# Editing a minibinder against a DUF3090 family protein

Target, a DUF3090 family protein: MGESYEFPSVAWVTVGAVGEPGNRVFLLQANHLGETVTIKVEKLQVSSLVEYLKGLLERLPRPGHLPEDRDLEPPFEPKWAAGRIGIAVDPATEIIEIELEELSEDEEDRGRVLIGVDKEQAAYLTIEGTRLVQSGRPPCPLCGYPLDSRGHVCPKTNGNSAPII

Starting binder: QRRLDLDLDIINDDGDVLSKTVTVTVPLSPESQDYVFIFNLRDNDGTDVIFVVVNVSVDADGDVVAVARVVGSEKGYRRARVTKIVDQ

Co-folded model of the target and the binder:
């Protein structure tokens, strides 16, 4: 049975990645009353969450000041991997509820995490989630190898190079 | 809360149809509400993970509309549609 958590108004929420390039694990973390939960998420789940939150925020009053930047905090071992993410807005409070459900073949014992975020925290998630998804580095137009900010030594430029493909 | 079974047809580039039923739970509400659900679904042999987004709209009368789309698949599943909605 997966562990379940109800964080109806988090102190903070963030997304990030751990691990080596090419083997990164994407994580969502939330903290409520000093307790932190870490859930494994996939890149496409993050990009889909961001897409929905951006559209939602356009329909709400403008966010105020964003939370401070927050890196993932140890420990990084996730409780489980998300198989379903649900998002809804409580119209009375404007709290955005994000529910993650464990990816498990045992449908009756799946863990669930409910996190309530305000619109500033949701805006923060769109920014961090976009950065996280885009840090997967676009392909080099000459060789197709992923680009990064450290520099890419391209095989077409006669330097240290990663294999093409 | 309302439990809804959504029957999905997920279609690949060759026109093959993968049929899946997903269950979502939505709160009872006197007001119109929109929900989004992001699923990691397996194909029949379990070798592909298909990412499907389902938007569920419930109006003030409780009538449900659901729209599904594929956002990722390695084996070329590219389209999804909701074929049936069953209130449990």
């Amino acid at each position: 049975m997966g562990e379940s958590y109800e964080f109806p108004s988090v102190a903070w929420v963030t997304v990030g990645a751990v691990g080596e390039p090419g083997n990164r694990v994407f994580l969502l973390q939330a903290n409520h009353l000093g307790e932190t939960v870490t859930i494994k998420v996939e890149k496409l789940q993050v990009s889909s969450l961001v897409e929905y939150l951006k559209g939602l925020l356009e329909r709400l009053p403008r966010p105020g000041h964003l939370p401070e930047d927050r890196d993932l905090e140890p420990p990084f071992e996730p409780k489980w991997a998300a198989g379903r993410i649900g998002i809804a807005v409580d119209p009375a409070t404007e709290i955005i509820e994000i529910e993650l459900e464990e990816l498990s073949e045992d449908e009756e014992d799946r863990g669930r995490v409910l996190i309530g975020v305000d619109k500033e925290q949701a805006a923060y998630l769109t920014i961090e989630g976009t950065r996280l998804v885009q840090s997967g580095r676009p392909p080099c137009p000459l060789c197709g190898y992923p680009l990064d900010s450290r520099g890419h030594v391209c095989p077409k430029t006669n330097g240290n190079s990663a294999p093409i493909i | 809360q309302r439990r809804l079974d959504l029957d999905l047809d997920i279609i690949n580039d060759d026109g093959d149809v993968l049929s899946k039923t997903v269950t979502v739970t939505v709160p009872l509400s006197p007001e119109s509400q929109d929900y989004v659900f992001i699923f990691n679904l397996r194909d029949n042999d379990g070798t592909d993970v298909i990412f499907v987004v389902v938007n569920v709209s419930v109006d003030a009368d409780g009538d449900v509309v659901a729209v599904a789309r594929v956002v990722g698949s390695e084996k070329g599943y590219r389209r999804a549609r909701v074929t049936k909605i069953v209130d449990q």

All structures and binding outcomes here are computed predictions, not measurements.

## 1. I38Q

Q: Where does the I38Q mutant land relative to the starting binder, the first incumbent?

A: Far below it in predicted binding. Binder I38, on strand 3, pairs its backbone with target I85 and nestles against Q45, S48 and L49 on a target helix. With glutamine, the binder cannot be placed reliably, perhaps because a polar amide suits this partly greasy site poorly.

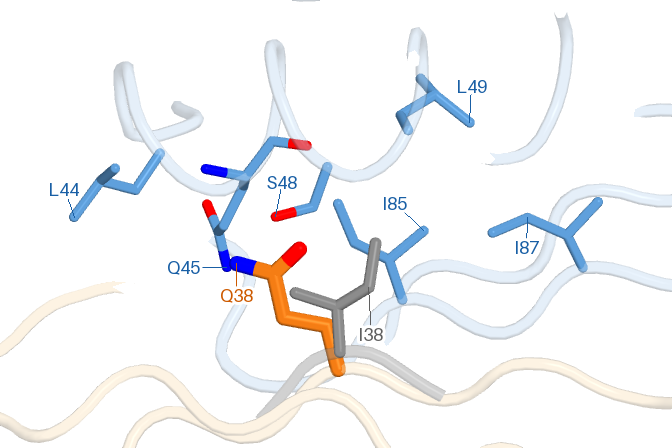
I38Q laid onto the earlier pose, with the old side chain gray, the new one orange and target residues, including Q45, S48, L49 and I85, blue. Throughout, dashed lines are the polar contacts of just the one model drawn; a bond that most other predictions lack is treated as absent in the text.

## 2. F51W

Q: Is there any binding benefit from F51W?

A: None; it is a large predicted liability. Binder F51, on strand 4, rests against target E42, L44 and Q45. Tryptophan keeps an aromatic face, yet the binding arrangement becomes uncertain. Its larger ring system may not fit here.

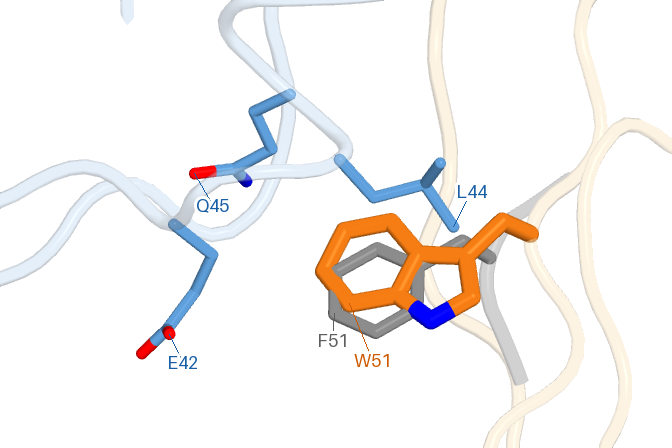
F51W beside target E42, L44 and Q45.

## 3. I38L

Q: Would I38L be worth keeping?

A: No, predicted binding declines sharply. Leucine matches isoleucine in size and hydrophobicity but branches farther from the backbone, and it yields no dependable complex. The space between target L49 and I85 seems to select for shape as well as greasiness.

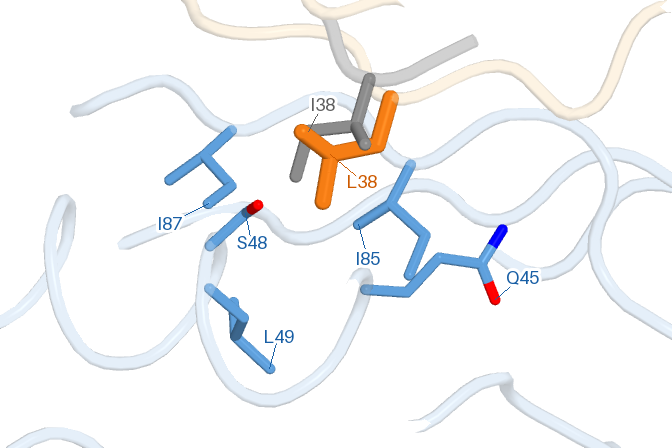
I38L among target Q45, S48, L49, I85 and I87.

## 4. I38G

Q: Claim: the I38G mutant binds better than the incumbent. Agree or disagree?

A: Disagree; it is predicted to bind far worse. Glycine removes the side chain that reaches the target helix, and the binder's placement is again unclear. Lost packing and a more flexible strand could both contribute.

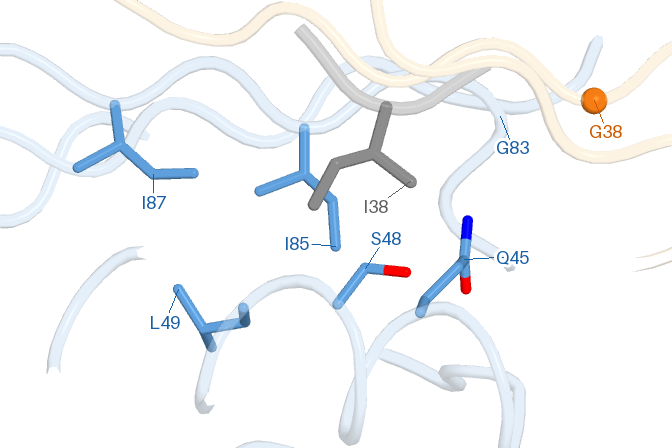
I38G laid onto the earlier pose, near target Q45, S48, L49 and I85.

## 5. E31M/I38S

Q: Where does E31M/I38S stand against the incumbent?

A: Far below it in predicted binding. The binder's original loop residue E31 only grazes target P91, whereas I38 is central to the interface. The mutant has no trustworthy bound structure. Given the other I38 edits, small, polar serine is the likelier cause, although E31M is not tested alone.

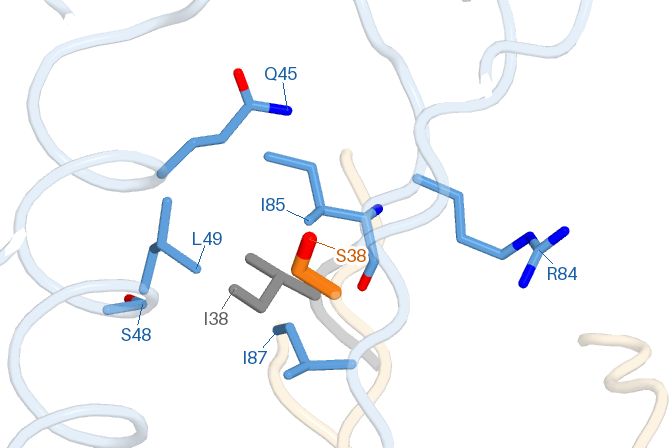
I38S laid onto the earlier pose, near target Q45, S48, L49 and I85.

## 6. F51Q

Q: Does F51Q bring any binding benefit?

A: No, it carries a heavy predicted cost. A flexible amide replaces the ring lying against target E42, L44 and Q45, and no convincing complex emerges. Together with F51W, this suggests that the patch prefers a flat, nonpolar group of phenylalanine's size.

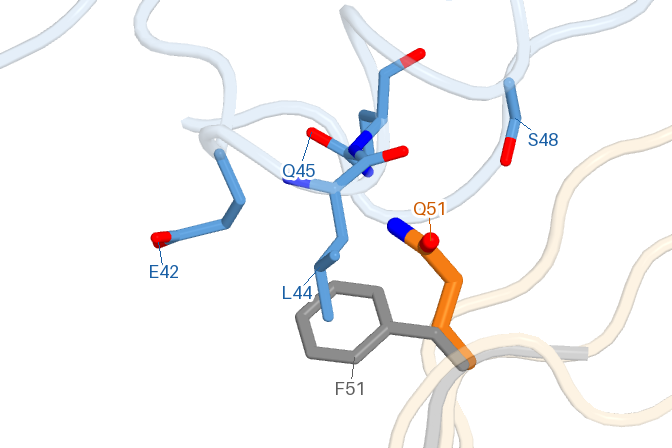
F51Q beside target E42, L44, Q45 and S48.

## 7. D34N/F51T

Q: If D34N/F51T were adopted, would it be worth keeping?

A: No, predicted binding declines. Binder D34, on strand 3, lightly brushes target Y52 and A88, and asparagine removes its charge. Threonine is probably too short to cover the patch under binder F51. The mutant's contacts are uncertain and the two effects cannot be separated. The starting binder remains the incumbent.

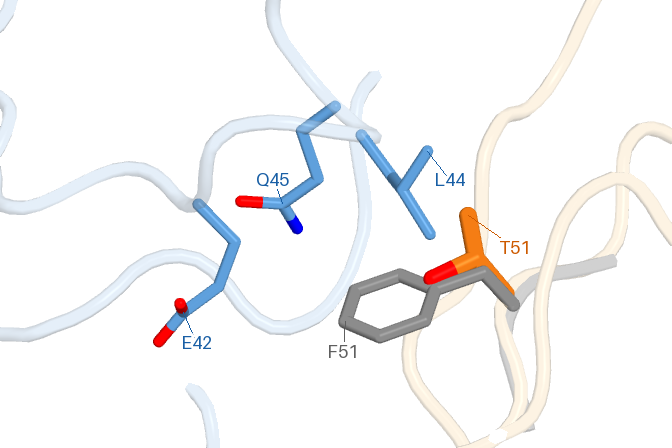
F51T beside target E42, L44 and Q45.

## 8. V36F

Q: Claim: the V36F mutant is a better binder than the incumbent. Agree or disagree?

A: Agree; it is predicted to bind far better. Binder V36, on strand 3, touches target Y52 and I87 and shares a backbone hydrogen bond with I87. Phenylalanine keeps these same interactions. Its larger ring plausibly fills the space between the target's helix and strand more fully, while offering Y52 an aromatic neighbor. This mutant becomes the incumbent.

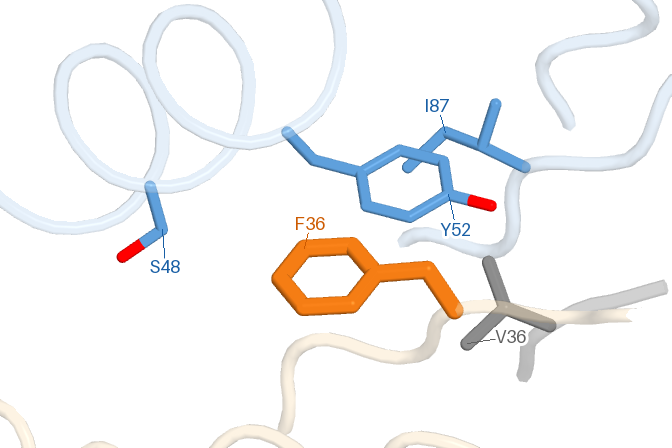
V36F beside target S48, Y52 and I87.

## 9. D34V

Q: Where does D34V land relative to the incumbent, which now carries V36F?

A: Far below it in predicted binding. Binder D34 only skims target Y52, I87 and A88. In the mutant, the V34 backbone hydrogen-bonds to target Y52, and binder F36 also reaches target S48. These added contacts do not explain the decline.

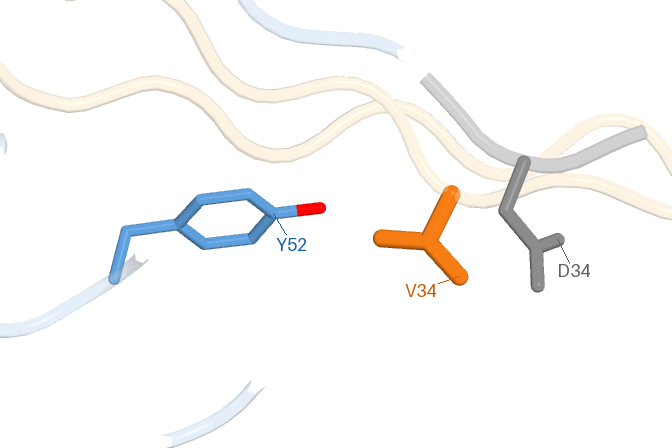
D34V beside target Y52.

## 10. F39Y/N40R

Q: Is there any binding benefit from F39Y/N40R?

A: Yes, a predicted benefit. Both edits lie on binder strand 3, where Y39 leans on target R84 just as F39 does. Binder R40 gives up asparagine's hydrogen bonds to target Q45 and the A82 backbone but keeps its packing and backbone pairing with target G83. It also reaches target L103 and forms a salt bridge with target E42.

A long, positive side chain meeting an acidic loop residue could explain the gain, but neither edit is tested alone. Both join V36F in the incumbent.

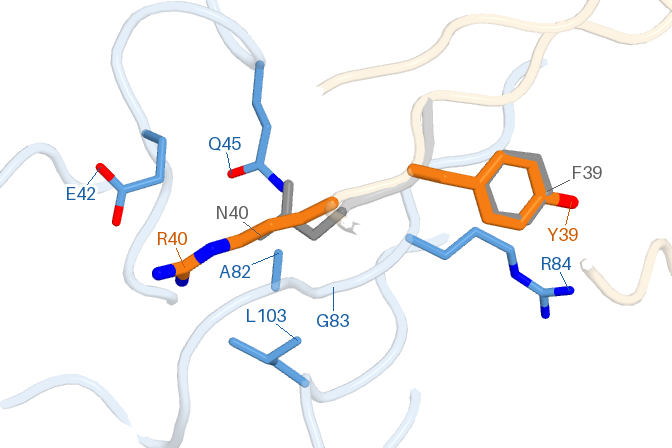
F39Y/N40R with target E42, Q45, A82, G83, R84 and L103.

## 11. V67E/E74K

Q: Would V67E/E74K be worth keeping?

A: No, predicted binding falls steeply. Neither binder position, 67 on strand 5 or 74 in a loop, holds a lasting target contact before or after.

Elsewhere, binder D34 gains a salt bridge with target R59, while binder F36 and I50 meet target S48 and L44, respectively. However, binder F51 loses target E42 and L44, and the backbone of binder T23 loses its hydrogen bond to target R84. The altered charges may act indirectly through this rearrangement.

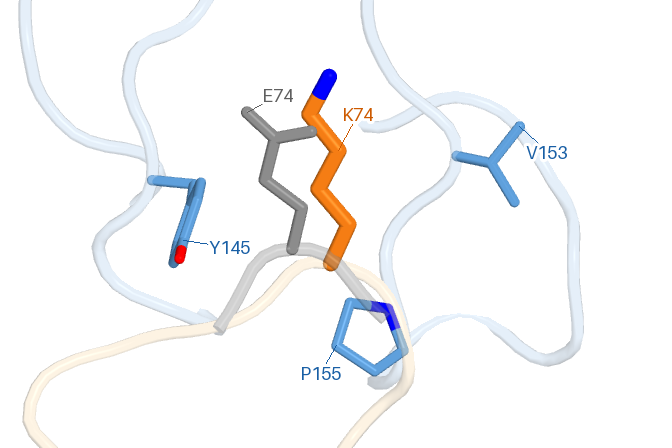
E74K, with the old binder laid onto the new pose, shown with target Y145, V153 and P155.

## 12. P27S

Q: Claim: the P27S mutant binds better than the incumbent. Agree or disagree?

A: Disagree; predicted binding is about equal. Neither proline nor serine at this binder loop position consistently touches the target. Neighboring L28 picks up contacts with target G86, I87 and E99, perhaps because serine loosens the loop, but these bring no evident advantage. The edit is not carried forward.

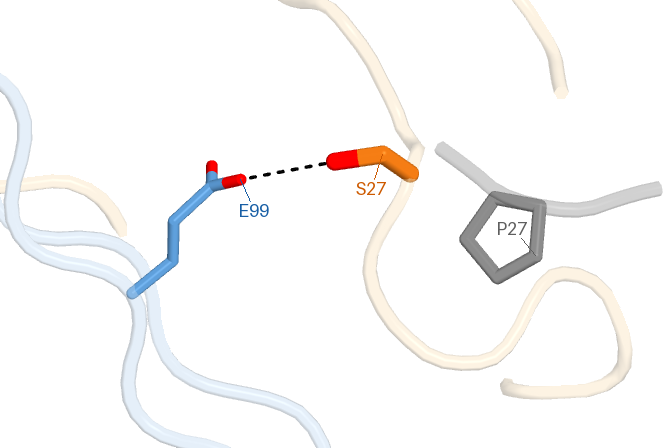
P27S, with the old binder laid onto the new pose, shown with target E99.

## 13. F37W/R69Y

Q: Where does F37W/R69Y stand against the incumbent?

A: Far below it in predicted binding. Binder F37, on strand 3, lies over target G86, and tryptophan extends that contact to target R84. On binder strand 5, R69Y removes the salt bridge to E51 of the target helix and puts nothing steady in its place. Losing this charge pair is a plausible cause, though tryptophan's bulk may also matter.

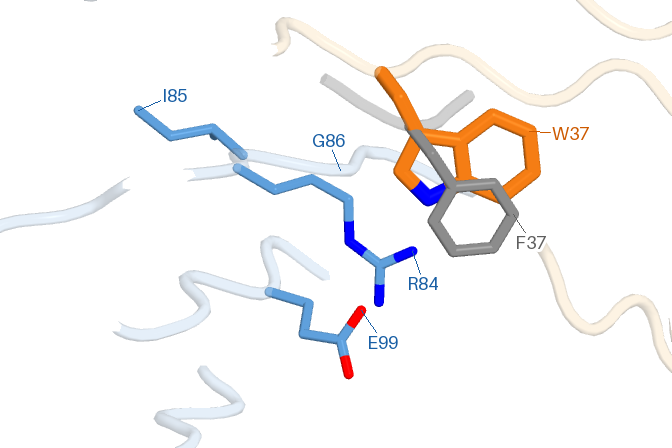
F37W beside target R84, I85, G86 and E99.

## 14. R2L/V24I

Q: Does R2L/V24I offer any binding benefit?

A: None; it is a major predicted liability. Binder position 2, on strand 1, has no stable target contact with either residue. On strand 2, V24I loses a faint touch on target R84.

The binder also shifts: its I50 meets target L44 and Q45, its F51 leaves target E42 and L44, and its T23 no longer bonds to target R84. The resemblance to mutant 11 suggests that unseating these contacts is costly, though it is unclear which edit causes the shift.

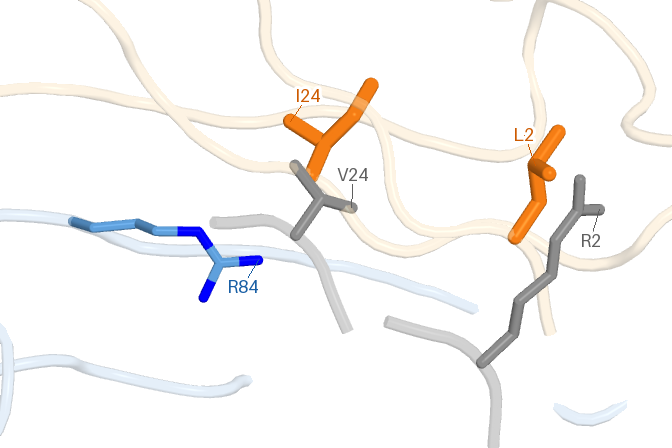
R2L/V24I shown with target R84.

## 15. R40K/R69K

Q: If R40K/R69K were adopted, would it be worth keeping?

A: No, predicted binding declines. Binder K40 retains arginine's contacts with target E42, G83 and L103, including the salt bridge. Binder K69, however, loses the bridge to target E51. Lysine may lack the reach needed there, although the paired edits leave the cause unsettled.

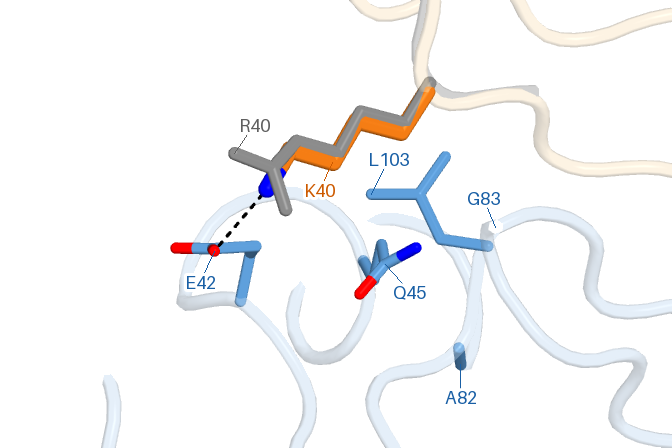
R40K with target E42, Q45, A82, G83 and L103.

## What the predictions favor

The best design overall carries V36F/F39Y/N40R. Its interface is modelled with confidence, and it is predicted to bind far better than the starting binder.

Final binder: QRRLDLDLDIINDDGDVLSKTVTVTVPLSPESQDYFFIYRLRDNDGTDVIFVVVNVSVDADGDVVAVARVVGSEKGYRRARVTKIVDQ

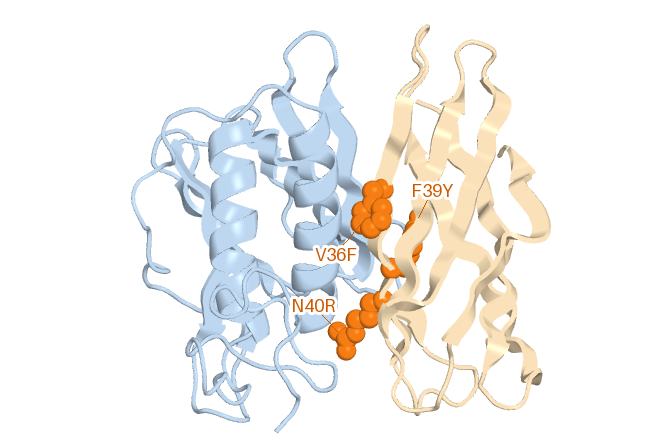
The final complex, with the target pale blue, the binder pale orange and the V36F/F39Y/N40R side chains as orange spheres.

The predictions favor a binder whose strand 3 pairs with the target's strand, with backbone hydrogen bonds from binder positions 36, 38 and 40 to target I87, I85 and G83. Phenylalanine at binder position 36, against target Y52 and I87, gives the clearest gain. Isoleucine at binder position 38 and phenylalanine at 51 appear to need a close fit against the target helix, since every mutant replacing either fares worse.

Around this core, the favored binder lays aromatic F37 and Y39 over target G86 and R84, while its Q33 and Y35 touch target P91 and A88. Long, positive side chains at binder positions 40 and 69, both arginine in the best design, pair with target E42 and E51.

The predictions argue against reshaping binder I38 or F51, placing valine at 34, or giving up the R69 salt bridge. They also call for care with edits outside the interface, which can disturb contacts within it.